# A nanobody against an oomycete Mrr domain protein

A glutamate on a strand of the target stands out at this site: the starting nanobody meets it with a backbone hydrogen bond, a side-chain hydrogen bond and a salt bridge. Nearby lie leucines and a loop carrying two prolines and a threonine. The target is a restriction endonuclease type IV Mrr domain-containing protein from Peronosporaceae, possibly a single domain of it. Nothing here is measured in a lab; the structures and all effects are computed predictions.

Target sequence: MDDCADLAALLPPRQGSMRTPSSQKRVSTNREKGLAFEEQVVTLMQSLNCELRATQQSQDGGIDHQGSWTLPDLEVEVVTQCKNESKPVGVHYVREFHGVLSFFPPTTVGLFASASGYSLYAQRFFLRMSHPAILCSVDTESGRLTSVLLNDHAQTLLPKLTVGSLFMNQEHALVLTYGDKILG

Starting nanobody (VHH): EVQLVESGGGLVQPGGSLRLSCAASGFTISTRVMAWFRQAPGKEREGVSGIHVPIDYAYYADSVKGRFTISSDNAKNTVYLQMNSLRPEDTAVYYCARVLGIYNMDSLLKKVKYWGKGTLVTVSS

This is the structural model for those sequences.
Amino acid sequence: MDDCADLAALLPPRQGSMRTPSSQKRVSTNREKGLAFEEQVVTLMQSLNCELRATQQSQDGGIDHQGSWTLPDLEVEVVTQCKNESKPVGVHYVREFHGVLSFFPPTTVGLFASASGYSLYAQRFFLRMSHPAILCSVDTESGRLTSVLLNDHAQTLLPKLTVGSLFMNQEHALVLTYGDKILG
Amino acid sequence: EVQLVESGGGLVQPGGSLRLSCAASGFTISTRVMAWFRQAPGKEREGVSGIHVPIDYAYYADSVKGRFTISSDNAKNTVYLQMNSLRPEDTAVYYCARVLGIYNMDSLLKKVKYWGKGTLVTVSS
């Protein structure tokens, strides 16, 4: 063992080493933040009666979850992609999602979830997609929906689903309704 | 009250055609998923075809692809099954059903909410 090992032995325990930061500086890696957000989306969608399971065999993140959304008189399959990035989701992510959705029948709805919203170009492309899809934004602190957008194909597939808002506890809350029933 | 009434069954020779109808009442089919099932003597009831009426998208069992066509008419609140190139193994009681959803034919039976009374199709020379 060389003299470099002696210097390391004199240092405090390797708490907060460059590979294992201190607990205060131990911020999740991008991978860990992404996985936490994916789980947060599962919890949110469960409150809306949509049961999602992680796709553990997903290649490089093409589909994060798959499951069934059970509404009062209709059930649909759902596939998801999630992005927890600091800036709005760009159009290339939405275009990539559209490509993935092409492997699914038009009776499967795609759900894209973002922690930071969507660029204007991403929203424009989304509205022109040929597959049923929903864009949503999720506040990572509260776990609540902050925006929801359905394209025409998704609205046709889910004809009774509507986005609304309620004034509750001195706040406006975004809600989804199905016919005359509030979801969640 | 939800009712599904099938008609159009009968006796036909192999290679022939029949068109089954399923008249629905008590609900509108335009926002629903509808399906046809069949049950041959001594066999389990099996999915034949389904249609997601809102988007006009159809599913078929492999045994009937290319021979059977499902369709709907919202104005008549009716679902059809056009059966061509019929074979003796198509002999069965055919049932119309309202189903909660359709993703593939294998799990369709678990999604049935309402059954029709059935119509007999016999394919025999």

Numbering runs sequentially along each chain and follows no antibody scheme. Each trial is made from, and compared with, the working design, meaning the best so far.

## CDR2 and the target's proline loop

Trial 1 is H52A+Y59R. Binder H52 rests against target T107 and L157, while binder Y59 touches T107 and hydrogen-bonds to it. The variant is predicted to bind far more weakly, and no reliable complex emerges. Removing two rings from around the threonine may leave it poorly covered, though the replacements cannot be judged separately.

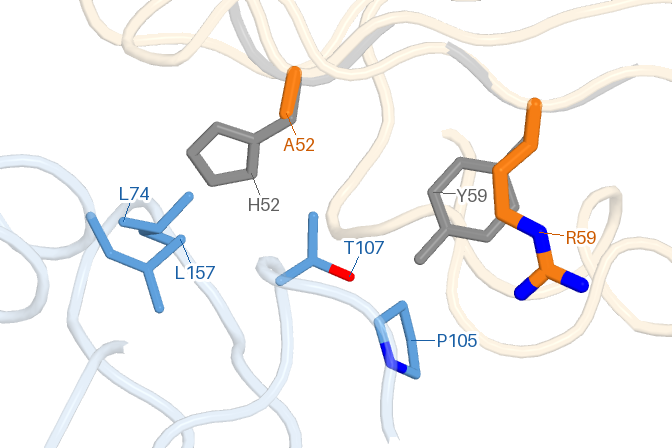
H52A+Y59R overlaid on the earlier pose near target L74, P105, T107 and L157, with old side chains gray, new ones orange and target residues blue. In every panel, a dashed line is a polar contact in that particular model; some don't hold up in repeat predictions, and the text doesn't count them.

Trial 2, Y57W, changes the binder tyrosine lying along target P105, P106 and T107. Predicted binding is weaker. Tryptophan touches the same residues, while elsewhere binder Y103 gains a hydrogen bond to the backbone of target V76 and binder L100 loses its packing against target E75. Aromatic rings generally suit prolines, but the larger one may shift how the nanobody sits.

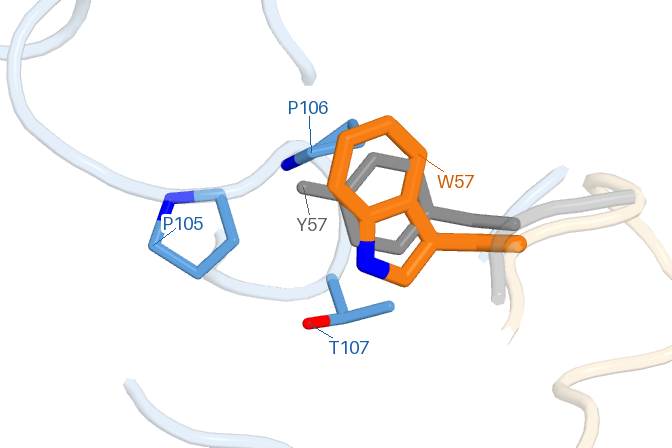
Y57W beside target P105, P106 and T107.

Trial 3 makes H52F, at the histidine that touches target T107 and L157. This variant is predicted to bind more tightly and becomes the working design. Phenylalanine keeps both contacts and also reaches target L74 and V76. A nonpolar ring probably suits this largely hydrophobic patch better than the polar imidazole does.

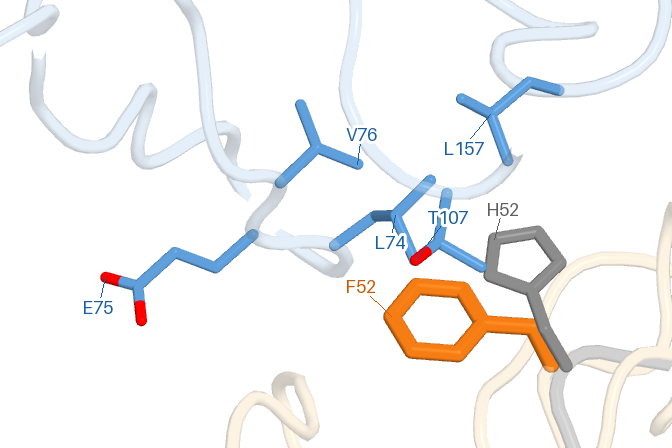
H52F among target L74, E75, V76, T107 and L157.

Trial 4 is I55W+Y57R. Binder I55 sits against target P106, T107, T156 and L157, and binder Y57 covers the proline loop. The prediction is for much weaker binding, with no dependable pose. Tryptophan may crowd the space between loop and helix, or arginine may be a poor substitute for a ring against proline.

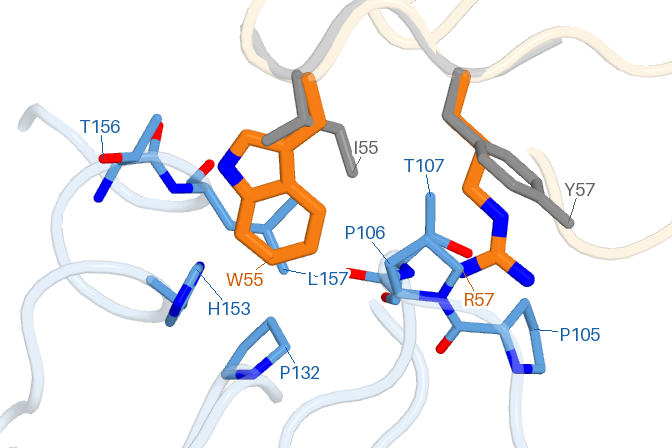
I55W+Y57R placed on the earlier pose, with target residues including P105, P106, T107, T156 and L157.

## The target's leucines and their neighbours

Trial 5, I55V+L100D, pairs that same isoleucine with a CDR3 leucine. Binder L100 lies along target D73, L74 and E75 and shares a backbone hydrogen bond with E75. The pair is predicted to bind far more weakly, and its placement is uncertain. Aspartate would bring negative charge beside two target acids, a plausible cost, although the shorter valine may also contribute.

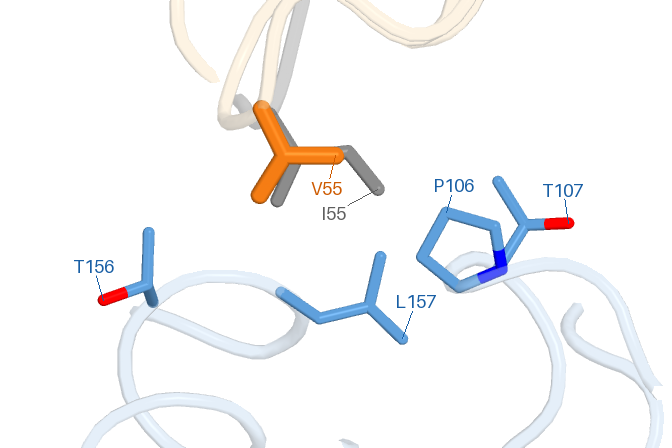
I55V superimposed on the earlier pose near target P106, T107, T156 and L157.

Trial 6 makes F52T+Y59F. Binder F52 contacts target L74, V76, T107 and L157, and binder Y59 hydrogen-bonds to T107. Computed binding is much weaker, leaving no trustworthy contacts to read. The pair removes both a hydrophobic ring and the tyrosine hydroxyl, and either loss could matter.

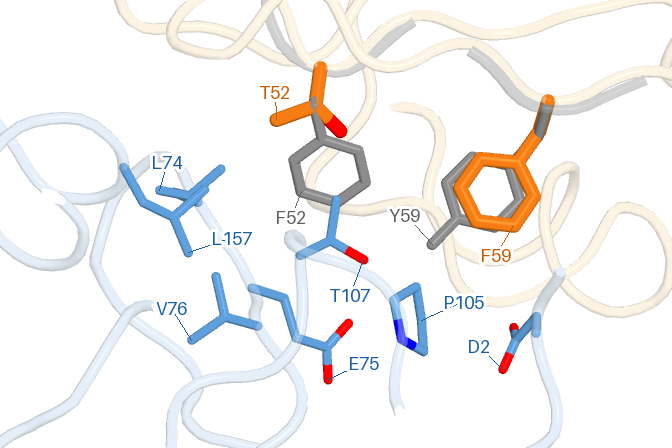
F52T+Y59F with target residues including L74, V76, P105, T107 and L157.

Trial 7 is P54I+S107N. Binder P54 only grazes target T156 and L157, and the binder's own S107, in CDR3, has no lasting contact. The result is predicted to bind more tightly, so both replacements carry forward. I54 settles against target L157 and P159, while binder T31 loses its contact with P159 and N107 still has no steady partner. Better hydrophobic coverage at position 54 is the likelier reason, but it is not tested alone.

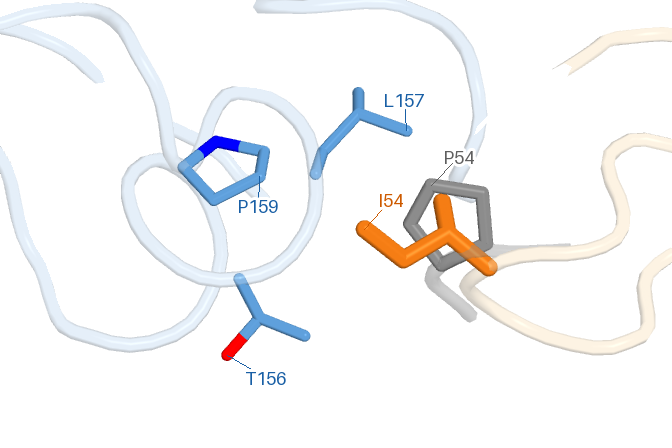
P54I next to target T156, L157 and P159.

Trial 8, F52Q, replaces a ring that now touches target L74 and T107. Binding is predicted to be far weaker, and the nanobody finds no convincing position. A flexible, polar amide presumably cannot supply the broad nonpolar face of phenylalanine.

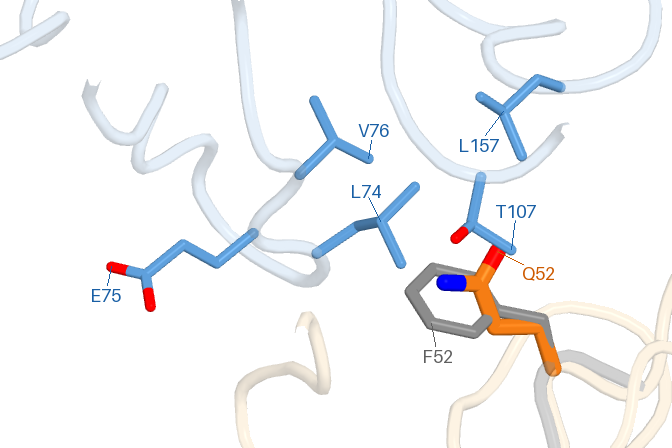
F52Q overlaid on the earlier pose among target L74, E75, V76, T107 and L157.

Trial 9 combines I54V+Y103H. Binder I54 touches target L157 and P159; binder Y103 lies against target S68, E75 and E77, hydrogen-bonding to the first two. Tighter binding is predicted, and this becomes the working design. V54 keeps only L157, and H103 only E77. The contacts shrink, so they do not explain the gain, and neither replacement can take the credit alone.

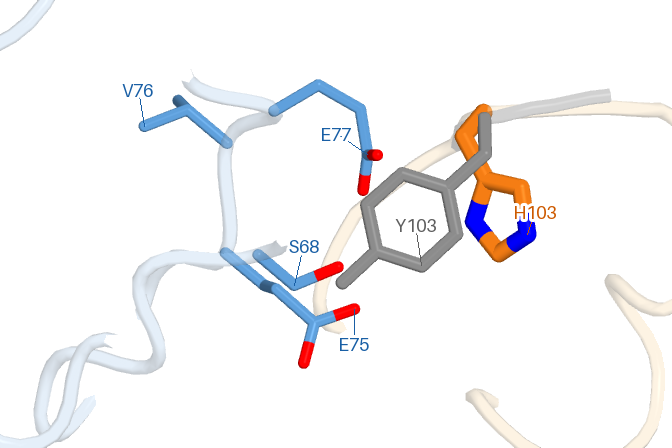
Y103H beside target S68, E75, V76 and E77.

Trial 10 is V54Y+I102M. Binder V54 rests on target L157, while binder I102 just brushes target E75. The variant is predicted to bind much more weakly. Y54 reaches target L74, L157 and P159 and hydrogen-bonds to the L157 backbone, M102 makes no stable contact, and binder K111 gains packing against E75. However, binder R32, F52 and I55 lose their packing against target D73, L74 and P106, respectively. The bulky tyrosine may win its contacts by displacing its neighbours, though methionine could share the cost.

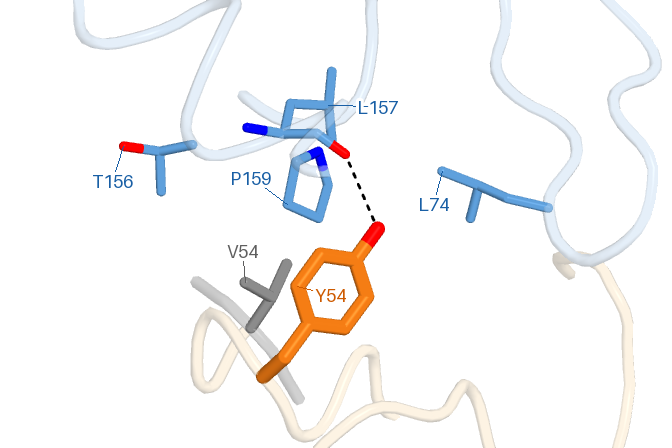
V54Y near target L74, T156, L157 and P159.

## The rings around target T107

Trial 11 makes F52N+Y57F. Binder F52 spans target L74 and T107, and binder Y57 lies over target P105, P106 and T107. Predicted binding weakens sharply, with no reliable arrangement of the chains. Given the glutamine result at position 52, asparagine is the stronger suspect; whether Y57 needs its hydroxyl stays open.

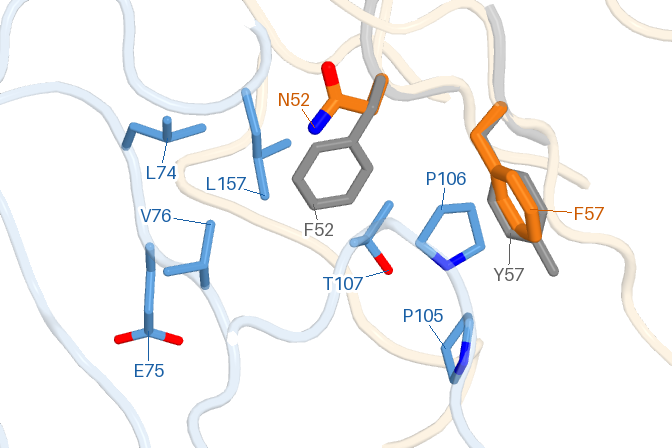
F52N+Y57F set on the earlier pose, with target residues including L74, P105, P106, T107 and L157.

Trial 12, Y57D+L100E, changes the tyrosine on the proline loop and the leucine along target D73, L74 and E75. This pair is predicted to bind far more weakly and cannot be placed with confidence. Both replacements trade a packing surface for a carboxylate, which is costly to bury, and E100 may also be repelled by the target's acids.

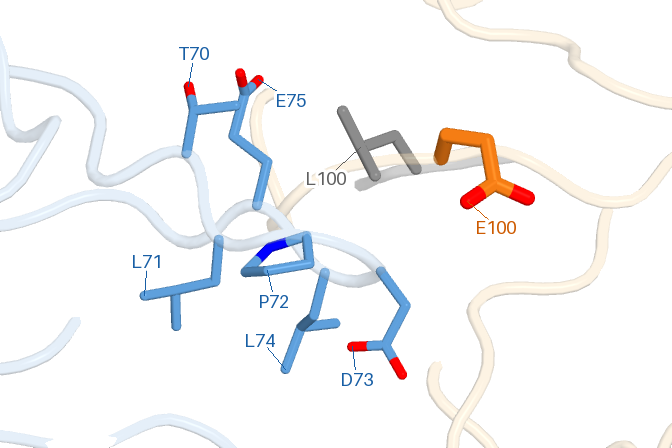
L100E superimposed on the earlier pose along target T70 to E75.

Trial 13 is F52T alone, at the ring touching target L74 and T107. Much weaker binding is predicted. Threonine keeps T107 but loses L74, apparently too short to bridge them. This replacement could therefore account for trial 6 by itself, which leaves the effect of Y59F unknown.

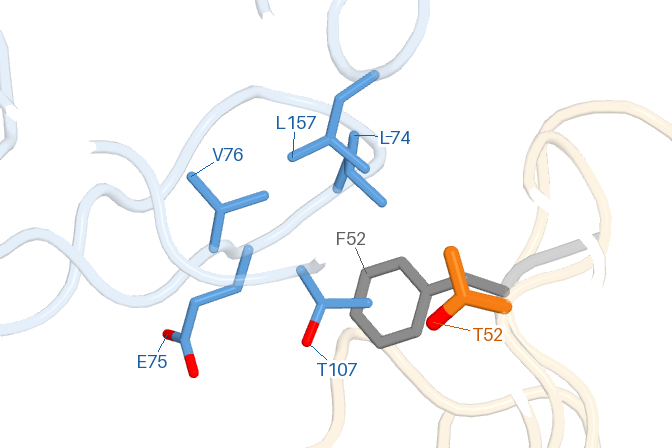
F52T among target L74, E75, V76, T107 and L157.

## The target's acidic strand

Trial 14, H103E, replaces the binder histidine resting against target E77. The variant is predicted to bind far more weakly. Glutamate still touches E77, so the contact itself is retained. Charge repulsion is the likely cause, since the tyrosine and histidine accepted here are normally not negative.

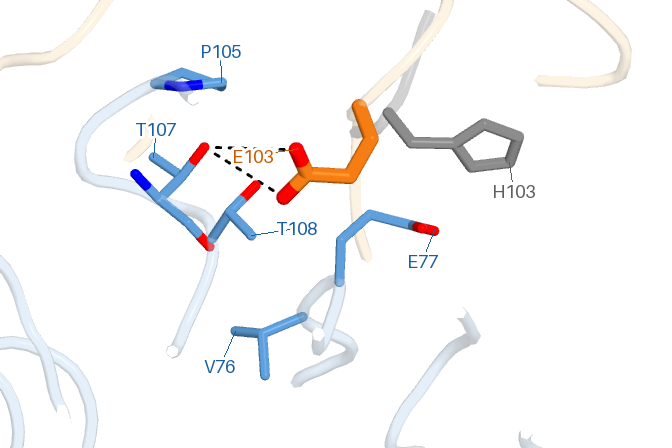
H103E with target V76, E77, P105, T107 and T108.

Trial 15 makes L100F, at the leucine that lies along target D73, L74 and E75 and bonds to the E75 backbone. Modelled binding is much weaker. The backbone hydrogen bond survives, but the packing at position 100 disappears and binder F52 loses target L74. Hydrophobicity alone seems insufficient: the rigid ring probably cannot fit where leucine does.

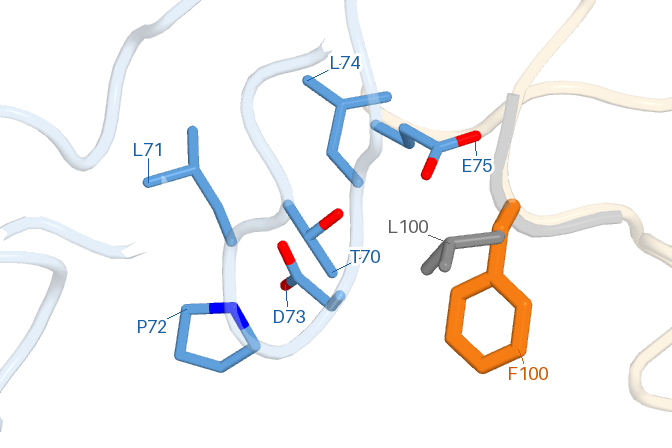
L100F along target T70 to E75.

Trial 16 is V33A, in CDR1, where the valine makes only glancing contact with target L74. It is predicted to bind more weakly, and the working design stands. Alanine touches L74 just as lightly, so the contacts offer no explanation. Valine may help support the neighbouring binder loops.

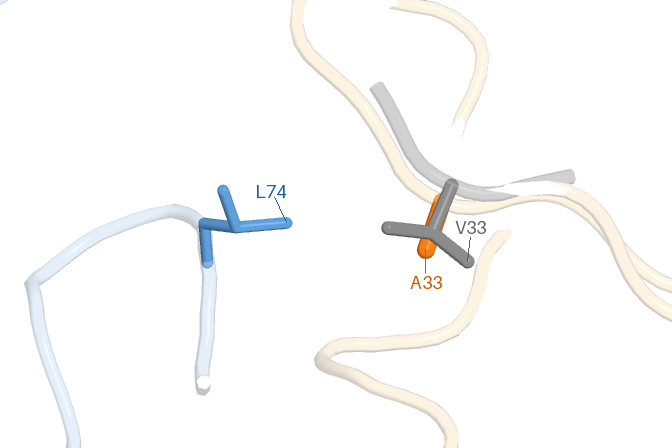
V33A near target L74.

## The whole interface

The best design is the one from trial 9. It differs from the start by H52F+P54V+Y103H+S107N and is predicted to bind far more tightly, with a confidently modelled interface.

Final nanobody: EVQLVESGGGLVQPGGSLRLSCAASGFTISTRVMAWFRQAPGKEREGVSGIFVVIDYAYYADSVKGRFTISSDNAKNTVYLQMNSLRPEDTAVYYCARVLGIHNMDNLLKKVKYWGKGTLVTVSS

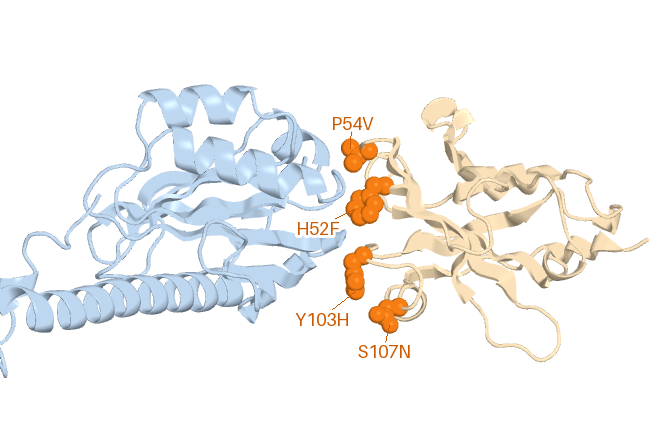
The final complex, with the target pale blue, the binder pale orange and side chains that differ from the start as orange spheres.

The predictions favor a closely fitted, mostly nonpolar CDR2. The clearest preference is phenylalanine at binder position 52, bridging target L74 and T107. Medium-sized aliphatic residues at 54 and 55 cover target L157, though these positions change only in paired trials. Tyrosine at 57 lies on the target's prolines and is preferred to tryptophan, while binder Y59 supplies a hydrogen bond to target T107.

Along the acidic strand, the predictions favor leucine at binder position 100, which combines side-chain packing with a backbone bond to target E75, and a non-acidic ring such as histidine at 103. Binder R32 and K111 form salt bridges with target D73 and E75, although neither is varied and R32 also sits near the like charge of target K160. At binder position 33, valine is preferred to alanine despite its slight contact.

The predictions argue against small or polar residues at binder position 52, phenylalanine at 100 and negative charge at 103. Paired trials also cast doubt on acids at 100, charged residues at 57 and large aromatics at 54 or 55. Added contacts alone do not ensure tighter predicted binding, and this target appears to favor side chains that fit while leaving the packing around its L74 and T107 intact.